Q: The target is a DUF723 domain-containing protein from Vibrio: MSLNIDSYLVETYRDNETGVLVKVYESCTTSSEYEHKVRELTNGFVRRLEHKWPDRFKFSLTRYTNTQCEVTLTCKKHLRDFKNYATYVMKSGDGCPECASESNKVICTESLVLIGEAVHGNRYDYSKTKFRNNKKKVVITCPLHGDFHITPTMHIQQEIGCPDCESS

The starting binder is a nanobody, numbered sequentially like the target: QVQLVESGGGLVQAGGSLRLSCAASGSIYIIDYVGWYRQAPGKERELVAAIKLRGGRTYYADSVKGRFTISRDNAKNTVYLQMNSLKPEDTAVYYCAALNLEILRPYWGQGTQVTVSS

Predicted complex (target, then binder):
Amino acid sequence: MSLNIDSYLVETYRDNETGVLVKVYESCTTSSEYEHKVRELTNGFVRRLEHKWPDRFKFSLTRYTNTQCEVTLTCKKHLRDFKNYATYVMKSGDGCPECASESNKVICTESLVLIGEAVHGNRYDYSKTKFRNNKKKVVITCPLHGDFHITPTMHIQQEIGCPDCESS
Amino acid sequence: QVQLVESGGGLVQAGGSLRLSCAASGSIYIIDYVGWYRQAPGKERELVAAIKLRGGRTYYADSVKGRFTISRDNAKNTVYLQMNSLKPEDTAVYYCAALNLEILRPYWGQGTQVTVSS
Repeated sequence: MSLNIDSYLVETYRDNETGVLVKVYESCTTSSEYEHKVRELTNGFVRRLEHKWPDRFKFSLTRYTNTQCEVTLTCKKHLRDFKNYATYVMKSGDGCPECASESNKVICTESLVLIGEAVHGNRYDYSKTKFRNNKKKVVITCPLHGDFHITPTMHIQQEIGCPDCESS
Repeated sequence: QVQLVESGGGLVQAGGSLRLSCAASGSIYIIDYVGWYRQAPGKERELVAAIKLRGGRTYYADSVKGRFTISRDNAKNTVYLQMNSLKPEDTAVYYCAALNLEILRPYWGQGTQVTVSS
């Protein structure tokens, strides 16, 4: 990373307010030499991203110079371009806003099912269960009495199950 | 954020024992439950055992009751699955999951292979 671009390095200092190490680069003496180095850095970044997050992004618009630059990527799932900081994309993998939103919804429903199974011991069918928030009732199926509606808070934290099972 | 590392998997003969560990690091104070799940090739992931970290209440799938024990070491922030009387049917990749009741966000380990030979 530091090899070719560091020939243009003018100054390195630590930002007093953020603690981040800042590298300052001079303008290149020629545009073709600068573009060659940017291409090398970009190729390295792309290889690291493809290794860590395979089949997630297209890179036709990507220019990378350092971890604090913004990069433009194309999300392969949503077929949309987005911009984010290189360090965010490398760390999170969910740099695309739509991927992040979908992941959170799926994770929350999956978590409710996992916890429901842990609390109630595989008693219920959660195939109809879709989490929205802790106050919105979800649908859970009792194999003996059919569907019932209950908030995640009641089902998980208060450990309340099928009302008809308790009444019998 | 929470990071989980499973360990203790391996190859064992039927009737043998293994102890799986799930070591937690990071924002561990947000974890309410830890569950052990397993997935064999071509099968759906299934809950094997779970523990509520506050209070210690446990759950076991019927297929492992009496053979597996889930426990926690509070000082090490580690949850264990003691697997005794292992059967070839227990062969699977085992995953631990850390669960938060309020935000309902699962954190998964990388998985550890358990293979029980006949």

A: All structures and changes in binding here come from prediction, not measurement.

Q: What does valine in place of Leu99, in the binder's CDR3, do?

A: The variant ranks about the same. Neither design settles into a reliable pose, so there are no contacts to compare. The starting design remains the template, the basis for further swaps.

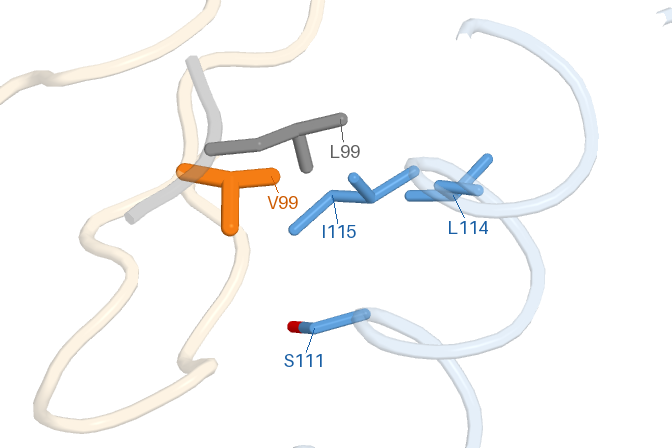
Valine (orange) in place of Leu99 (gray), with target residues Ser111, Leu114 and Ile115 (blue). Each close-up shows one of several predicted models, with close polar atoms joined by dashes; the text goes by what most predictions agree on, which may be fewer bonds.

Q: And asparagine in place of Tyr59, in CDR2?

A: Predicted affinity rises sharply, and this variant becomes the template. A defined pose emerges, with Asn59 hydrogen-bonding to the backbone of target Ala118 and Val119 and resting against Gly121. A short amide probably suits this helix end, where backbone groups can be free to pair, better than a bulky ring does.

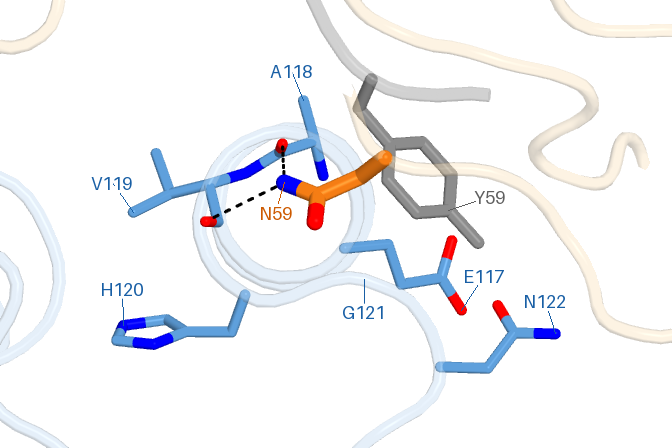
Asparagine in place of Tyr59, with target Ala118, Val119 and Gly121.

Q: What about threonine in place of Arg105, in CDR3?

A: The ranking hardly moves, so the template stays. Arginine only grazes target Ser111 and threonine makes no lasting contact, which suggests there is little to lose.

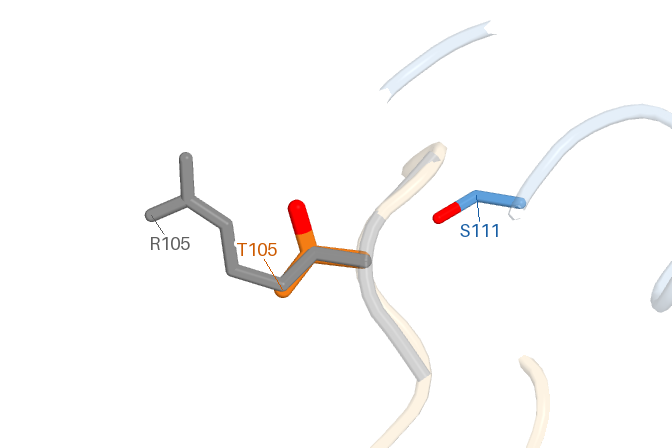
Threonine in place of Arg105, with target Ser111.

Q: How does aspartate in place of Leu101, also in CDR3, fare?

A: It ranks worse and is dropped. Leucine lies against target Ile156, whereas aspartate only skims Ile115, Ile156 and Gln157. The pose shifts: binder Leu99 and Ile103 gain contacts, but Tyr33 loses its hydrogen bond to target Glu159, and Leu104 leaves target Leu112 and Phe131. A charge is probably unwelcome beside the two isoleucines.

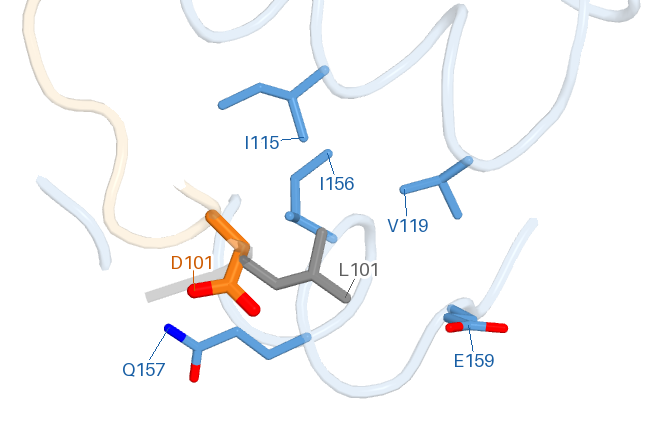
Aspartate in place of Leu101, with target Ile115, Ile156 and Gln157.

Q: And tyrosine in place of Leu104, further along that loop?

A: Predicted affinity holds steady, and leucine stays. Both residues touch target Phe131 and hydrogen-bond through their backbone to Ser111. Tyrosine gives up target Leu112 for Ile115, Ile156 and a hydrogen bond to Asn134, while binder Arg57 loses its bond to the backbone of target Val119. Gains and losses may cancel.

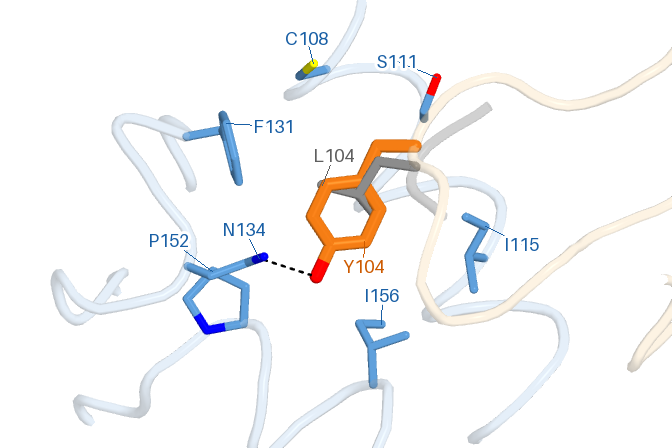
Tyrosine in place of Leu104, with target Ser111, Phe131 and Asn134.

Q: What happens with threonine in place of Leu99?

A: It is predicted to impair binding severely and is discarded. Leucine sits against target Ile115, and threonine touches Leu114 as well. Despite new packing elsewhere, binder Tyr33 loses its hydrogen bond to target Glu159, and binder Leu104 loses target Leu112. A hydroxyl may suit this greasy patch poorly, though the contacts alone do not explain so large a fall.

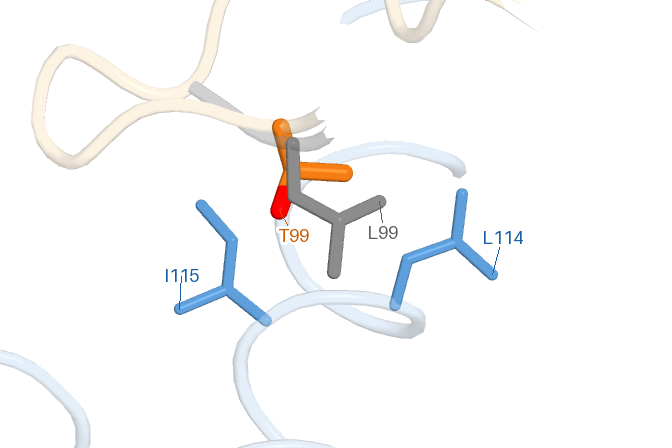
Threonine in place of Leu99, with target Leu114 and Ile115, the old binder overlaid on the new pose.

Q: And aspartate in place of Glu102, in CDR3?

A: It ranks level with the template, which is kept. Either acid merely brushes target Gln157, so side-chain length seems to matter little.

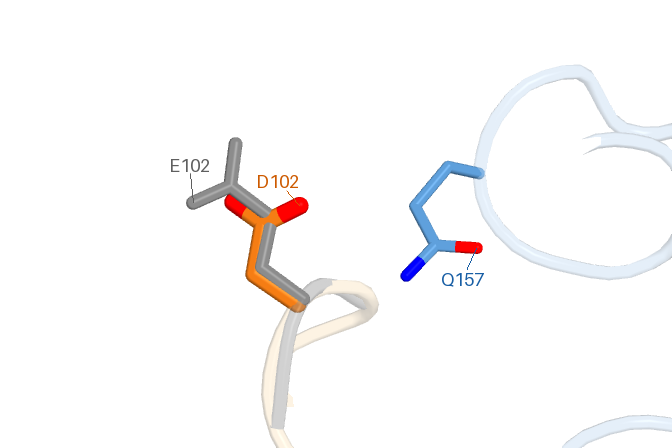
Aspartate in place of Glu102, with target Gln157.

Q: What about alanine in place of its neighbor Ile103?

A: Predicted binding is about the same, and isoleucine stays. A glancing contact with target Ile115 gives way to one with Ile107. Binder Leu101 gains target Val119 and a backbone hydrogen bond to Gln157, while binder Leu104 trades Leu112 for Ile156, with no evident net benefit.

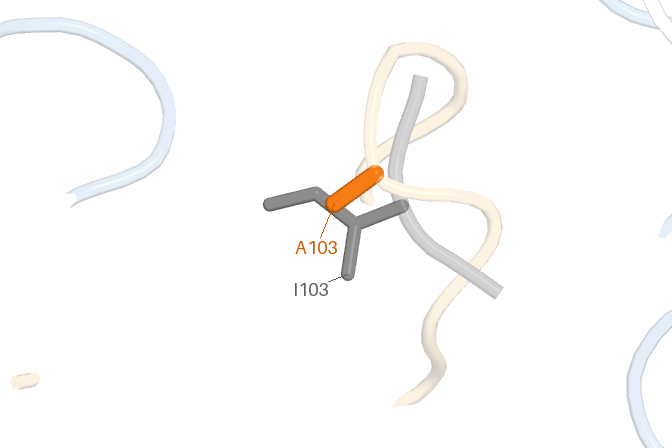
Alanine in place of Ile103, the old binder overlaid on the new pose.

Q: How does methionine in place of Tyr33, in CDR1, do?

A: It ranks similarly and is not adopted. Methionine preserves the packing against target Ala118 and Val119 but lacks the hydrogen bond to Glu159. A new backbone hydrogen bond from binder Leu101 to target Gln157 may compensate.

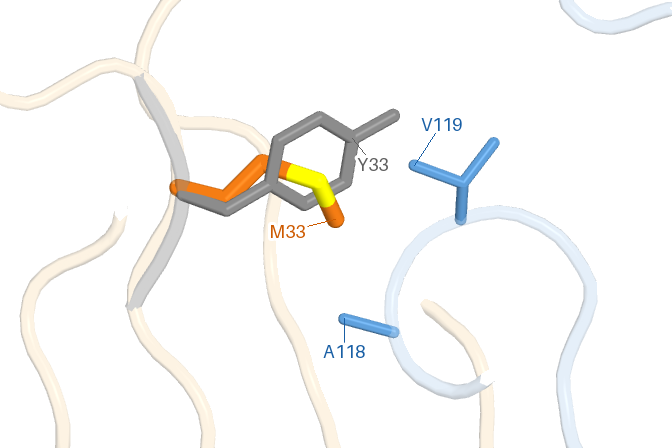
Methionine in place of Tyr33, with target Ala118 and Val119, the old binder overlaid on the new pose.

Q: And alanine in place of Pro106, in CDR3?

A: This swap is predicted to improve binding and joins Asn59 in the template. Proline presses against target Ser111, while alanine only grazes Ser111 and Leu114. The gains lie elsewhere: binder framework residue Arg45 forms a salt bridge with target Glu117, and both Arg45 and Leu99 now meet target Leu114, although binder Arg57 loses its hydrogen bond to Val119. Removing the rigid proline may let the binder settle more closely against the helix.

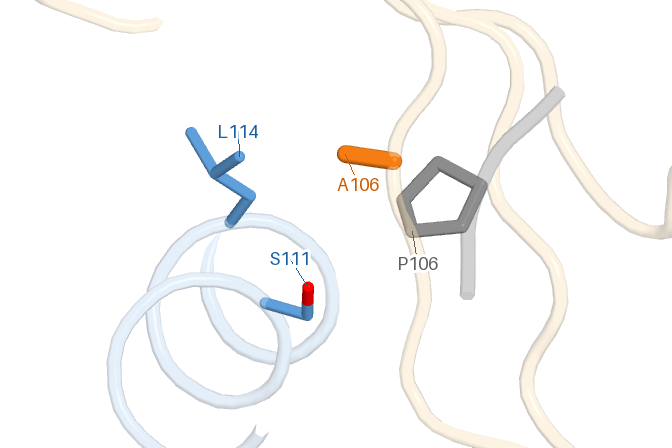
Alanine in place of Pro106, with target Ser111 and Leu114.

Q: What does histidine in place of Arg57, in CDR2, do?

A: Predicted affinity barely changes, so arginine stays. In this template it forms a salt bridge with target Glu159, whereas histidine just brushes Val119. That bridge appears dispensable.

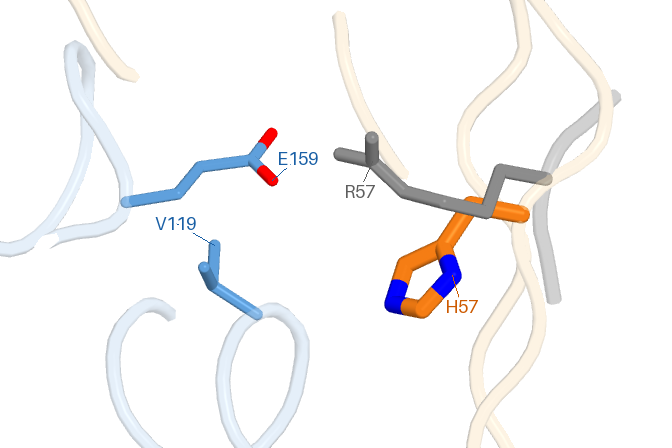
Histidine in place of Arg57, with target Val119 and Glu159.

Q: And isoleucine in place of the binder's Leu101?

A: The two rank alike, and leucine is kept. Isoleucine holds on to target Ile156 while exchanging Ile115 for Gln157. Together with the aspartate variant, this suggests that hydrophobic character matters more here than exact shape.

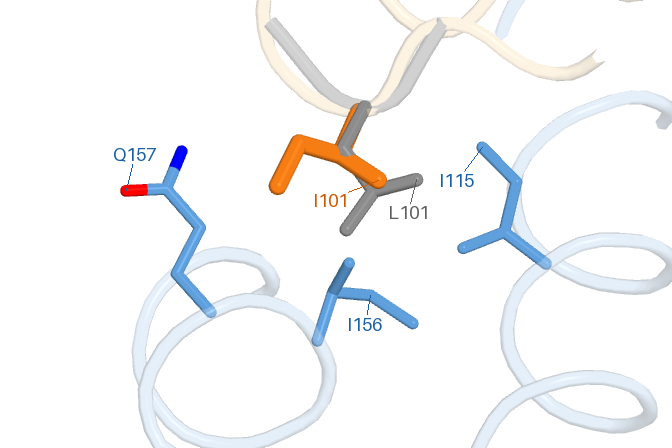
Isoleucine in place of Leu101, with target Ile115, Ile156 and Gln157.

Q: What about aspartate in place of the binder's Ile103?

A: Predicted affinity falls, and the template stands. Isoleucine lightly touches target Cys108, while aspartate finds no stable partner. Binder Leu104 gains target Ile115 but loses Cys108, Leu99 loses target Leu114, and Arg105 loses its hydrogen bond to target Asn104. Since alanine is tolerated in the earlier template, the charge may be unsettling the loop.

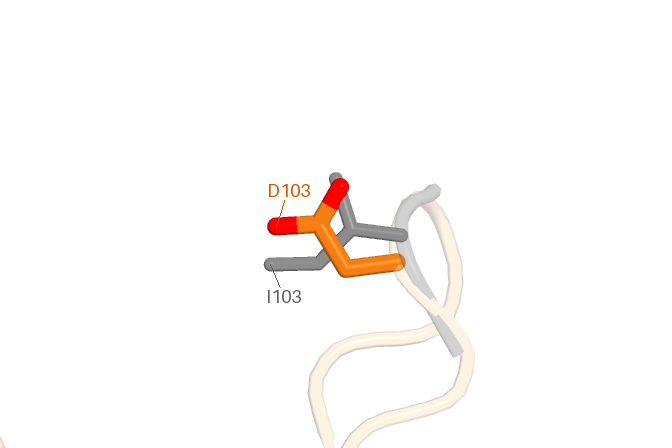
Aspartate in place of Ile103, the old binder overlaid on the new pose.

Q: How does serine in place of the binder's Leu104 fare?

A: It ranks far worse and is set aside. Leucine nestles among target Cys108, Leu112 and Phe131, with its backbone bonded to Ser111, but with serine no reliable pose emerges. Given that tyrosine is tolerated, this position probably needs a large side chain to cover the hydrophobic patch.

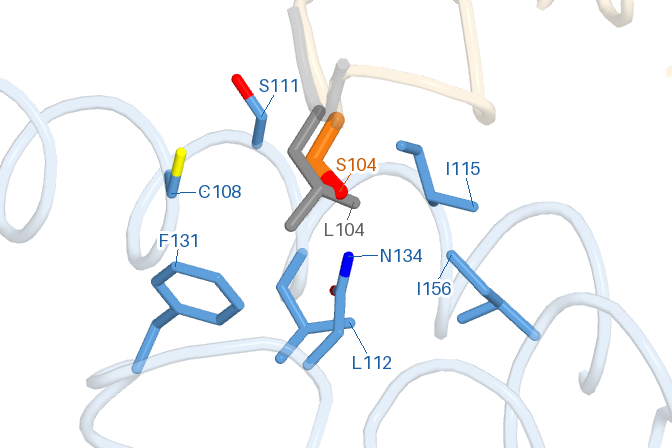
Serine in place of Leu104, overlaid on the template's pose, with target Cys108, Leu112 and Phe131.

Q: And arginine in place of Tyr33, in CDR1?

A: The ranking is essentially unchanged, and tyrosine stays. Arginine still lies against target Ala118 and Val119 and adds a salt bridge to Glu159. Binder Arg45, however, loses its contacts with target Leu114 and Glu117, perhaps offsetting the gain.

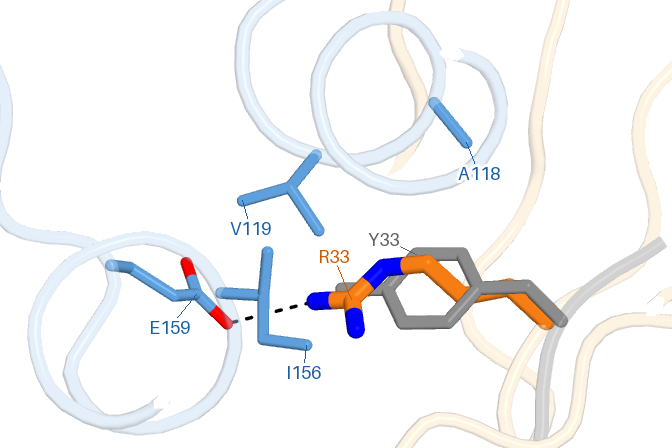
Arginine in place of Tyr33, with target Ala118, Val119 and Glu159.

Q: What happens with histidine in place of Lys52, in CDR2?

A: Little change in binding is predicted, and lysine is retained. Its salt bridge to target Glu159 disappears, and histidine makes no consistent contact. Binder Arg57 pairs with the same glutamate in the template, so one partner may suffice.

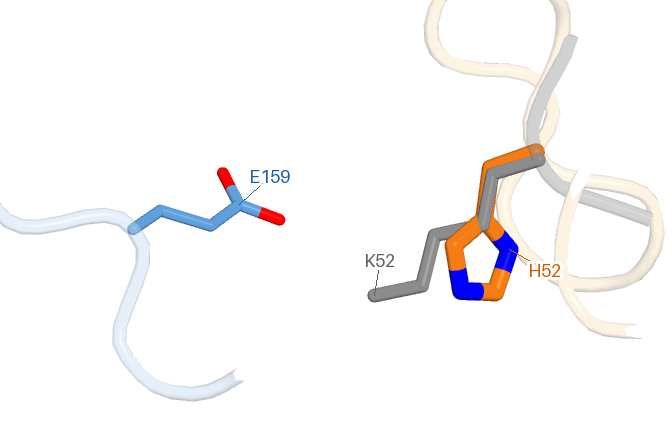
Histidine in place of Lys52, with target Glu159.

Q: And phenylalanine in place of the binder's Tyr33?

A: That ranks worse and is not kept. Both rings contact target Ala118 and Val119, but binder Arg45 loses its salt bridge to target Glu117. Unlike arginine at position 33, phenylalanine brings no replacement bridge, which may explain the difference. Why removing a hydroxyl affects Arg45 is unclear.

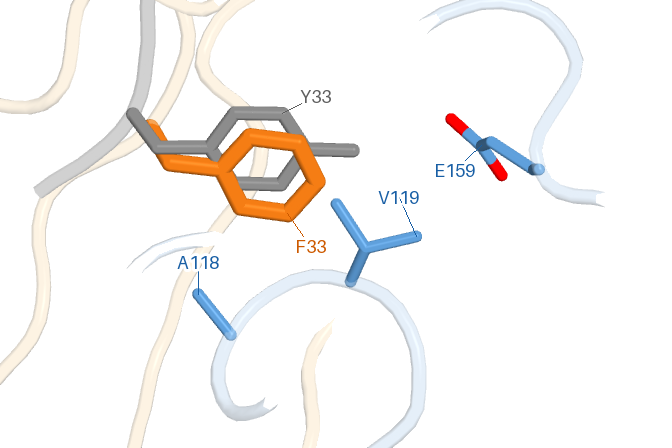
Phenylalanine in place of Tyr33, with target Ala118, Val119 and Glu159.

Q: What about serine in place of Arg57, in CDR2?

A: Predicted affinity stays about level, and the template is unchanged. Serine gives up the salt bridge to target Glu159 and makes no regular contact. As with histidine, the loss seems to cost little.

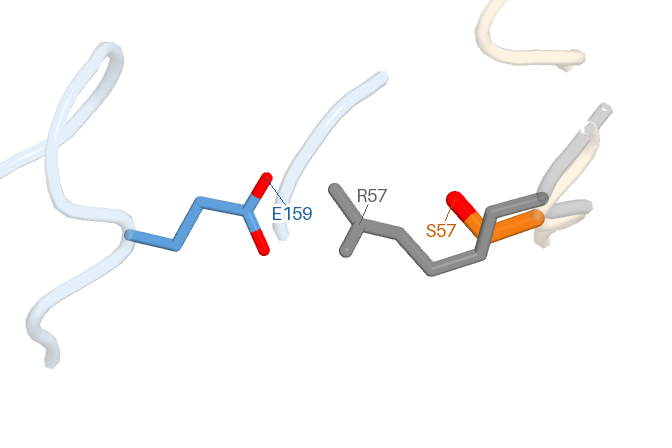
Serine in place of Arg57, with target Glu159.

Q: Which design ranks best overall?

A: The one with asparagine in place of Tyr59 and alanine in place of Pro106. It ranks far better than the start, and its interface is predicted with moderate confidence. Its sequence is: QVQLVESGGGLVQAGGSLRLSCAASGSIYIIDYVGWYRQAPGKERELVAAIKLRGGRTNYADSVKGRFTISRDNAKNTVYLQMNSLKPEDTAVYYCAALNLEILRAYWGQGTQVTVSS

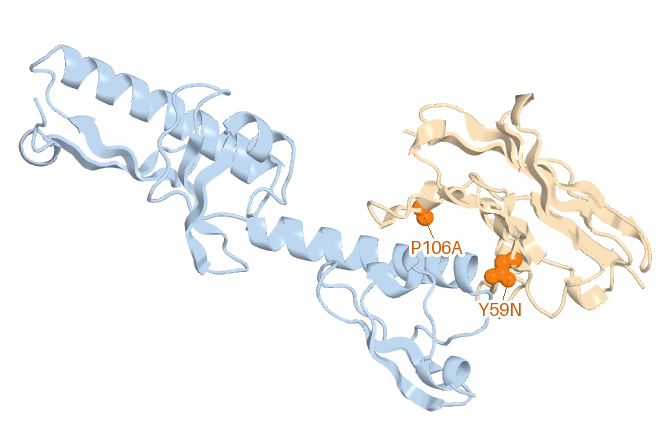
The final complex, with the target pale blue, the binder pale orange, and binder Asn59 and Ala106 as orange spheres.

Q: What does this target want from a binder?

A: The predictions favor hydrophobic CDR3 side chains along the target's helical surface: leucine at 99 against Leu114 and Ile115, leucine or isoleucine at 101 against Ile156, and a large residue such as leucine or tyrosine at 104 against Phe131. They favor asparagine at 59 to bond with the backbone at the helix end, and alanine over proline at 106, apparently helping binder Arg45 reach target Glu117. The binder's framework residues Tyr37, Arg45 and Trp108 also gather around target Leu114.

At binder position 33, tyrosine, methionine or arginine can cover target Ala118 and Val119, while the salt bridges from 52 and 57 are individually dispensable. The swaps to avoid, according to the predictions, are threonine at 99, serine at 104, aspartate at 101 or 103, and phenylalanine at 33.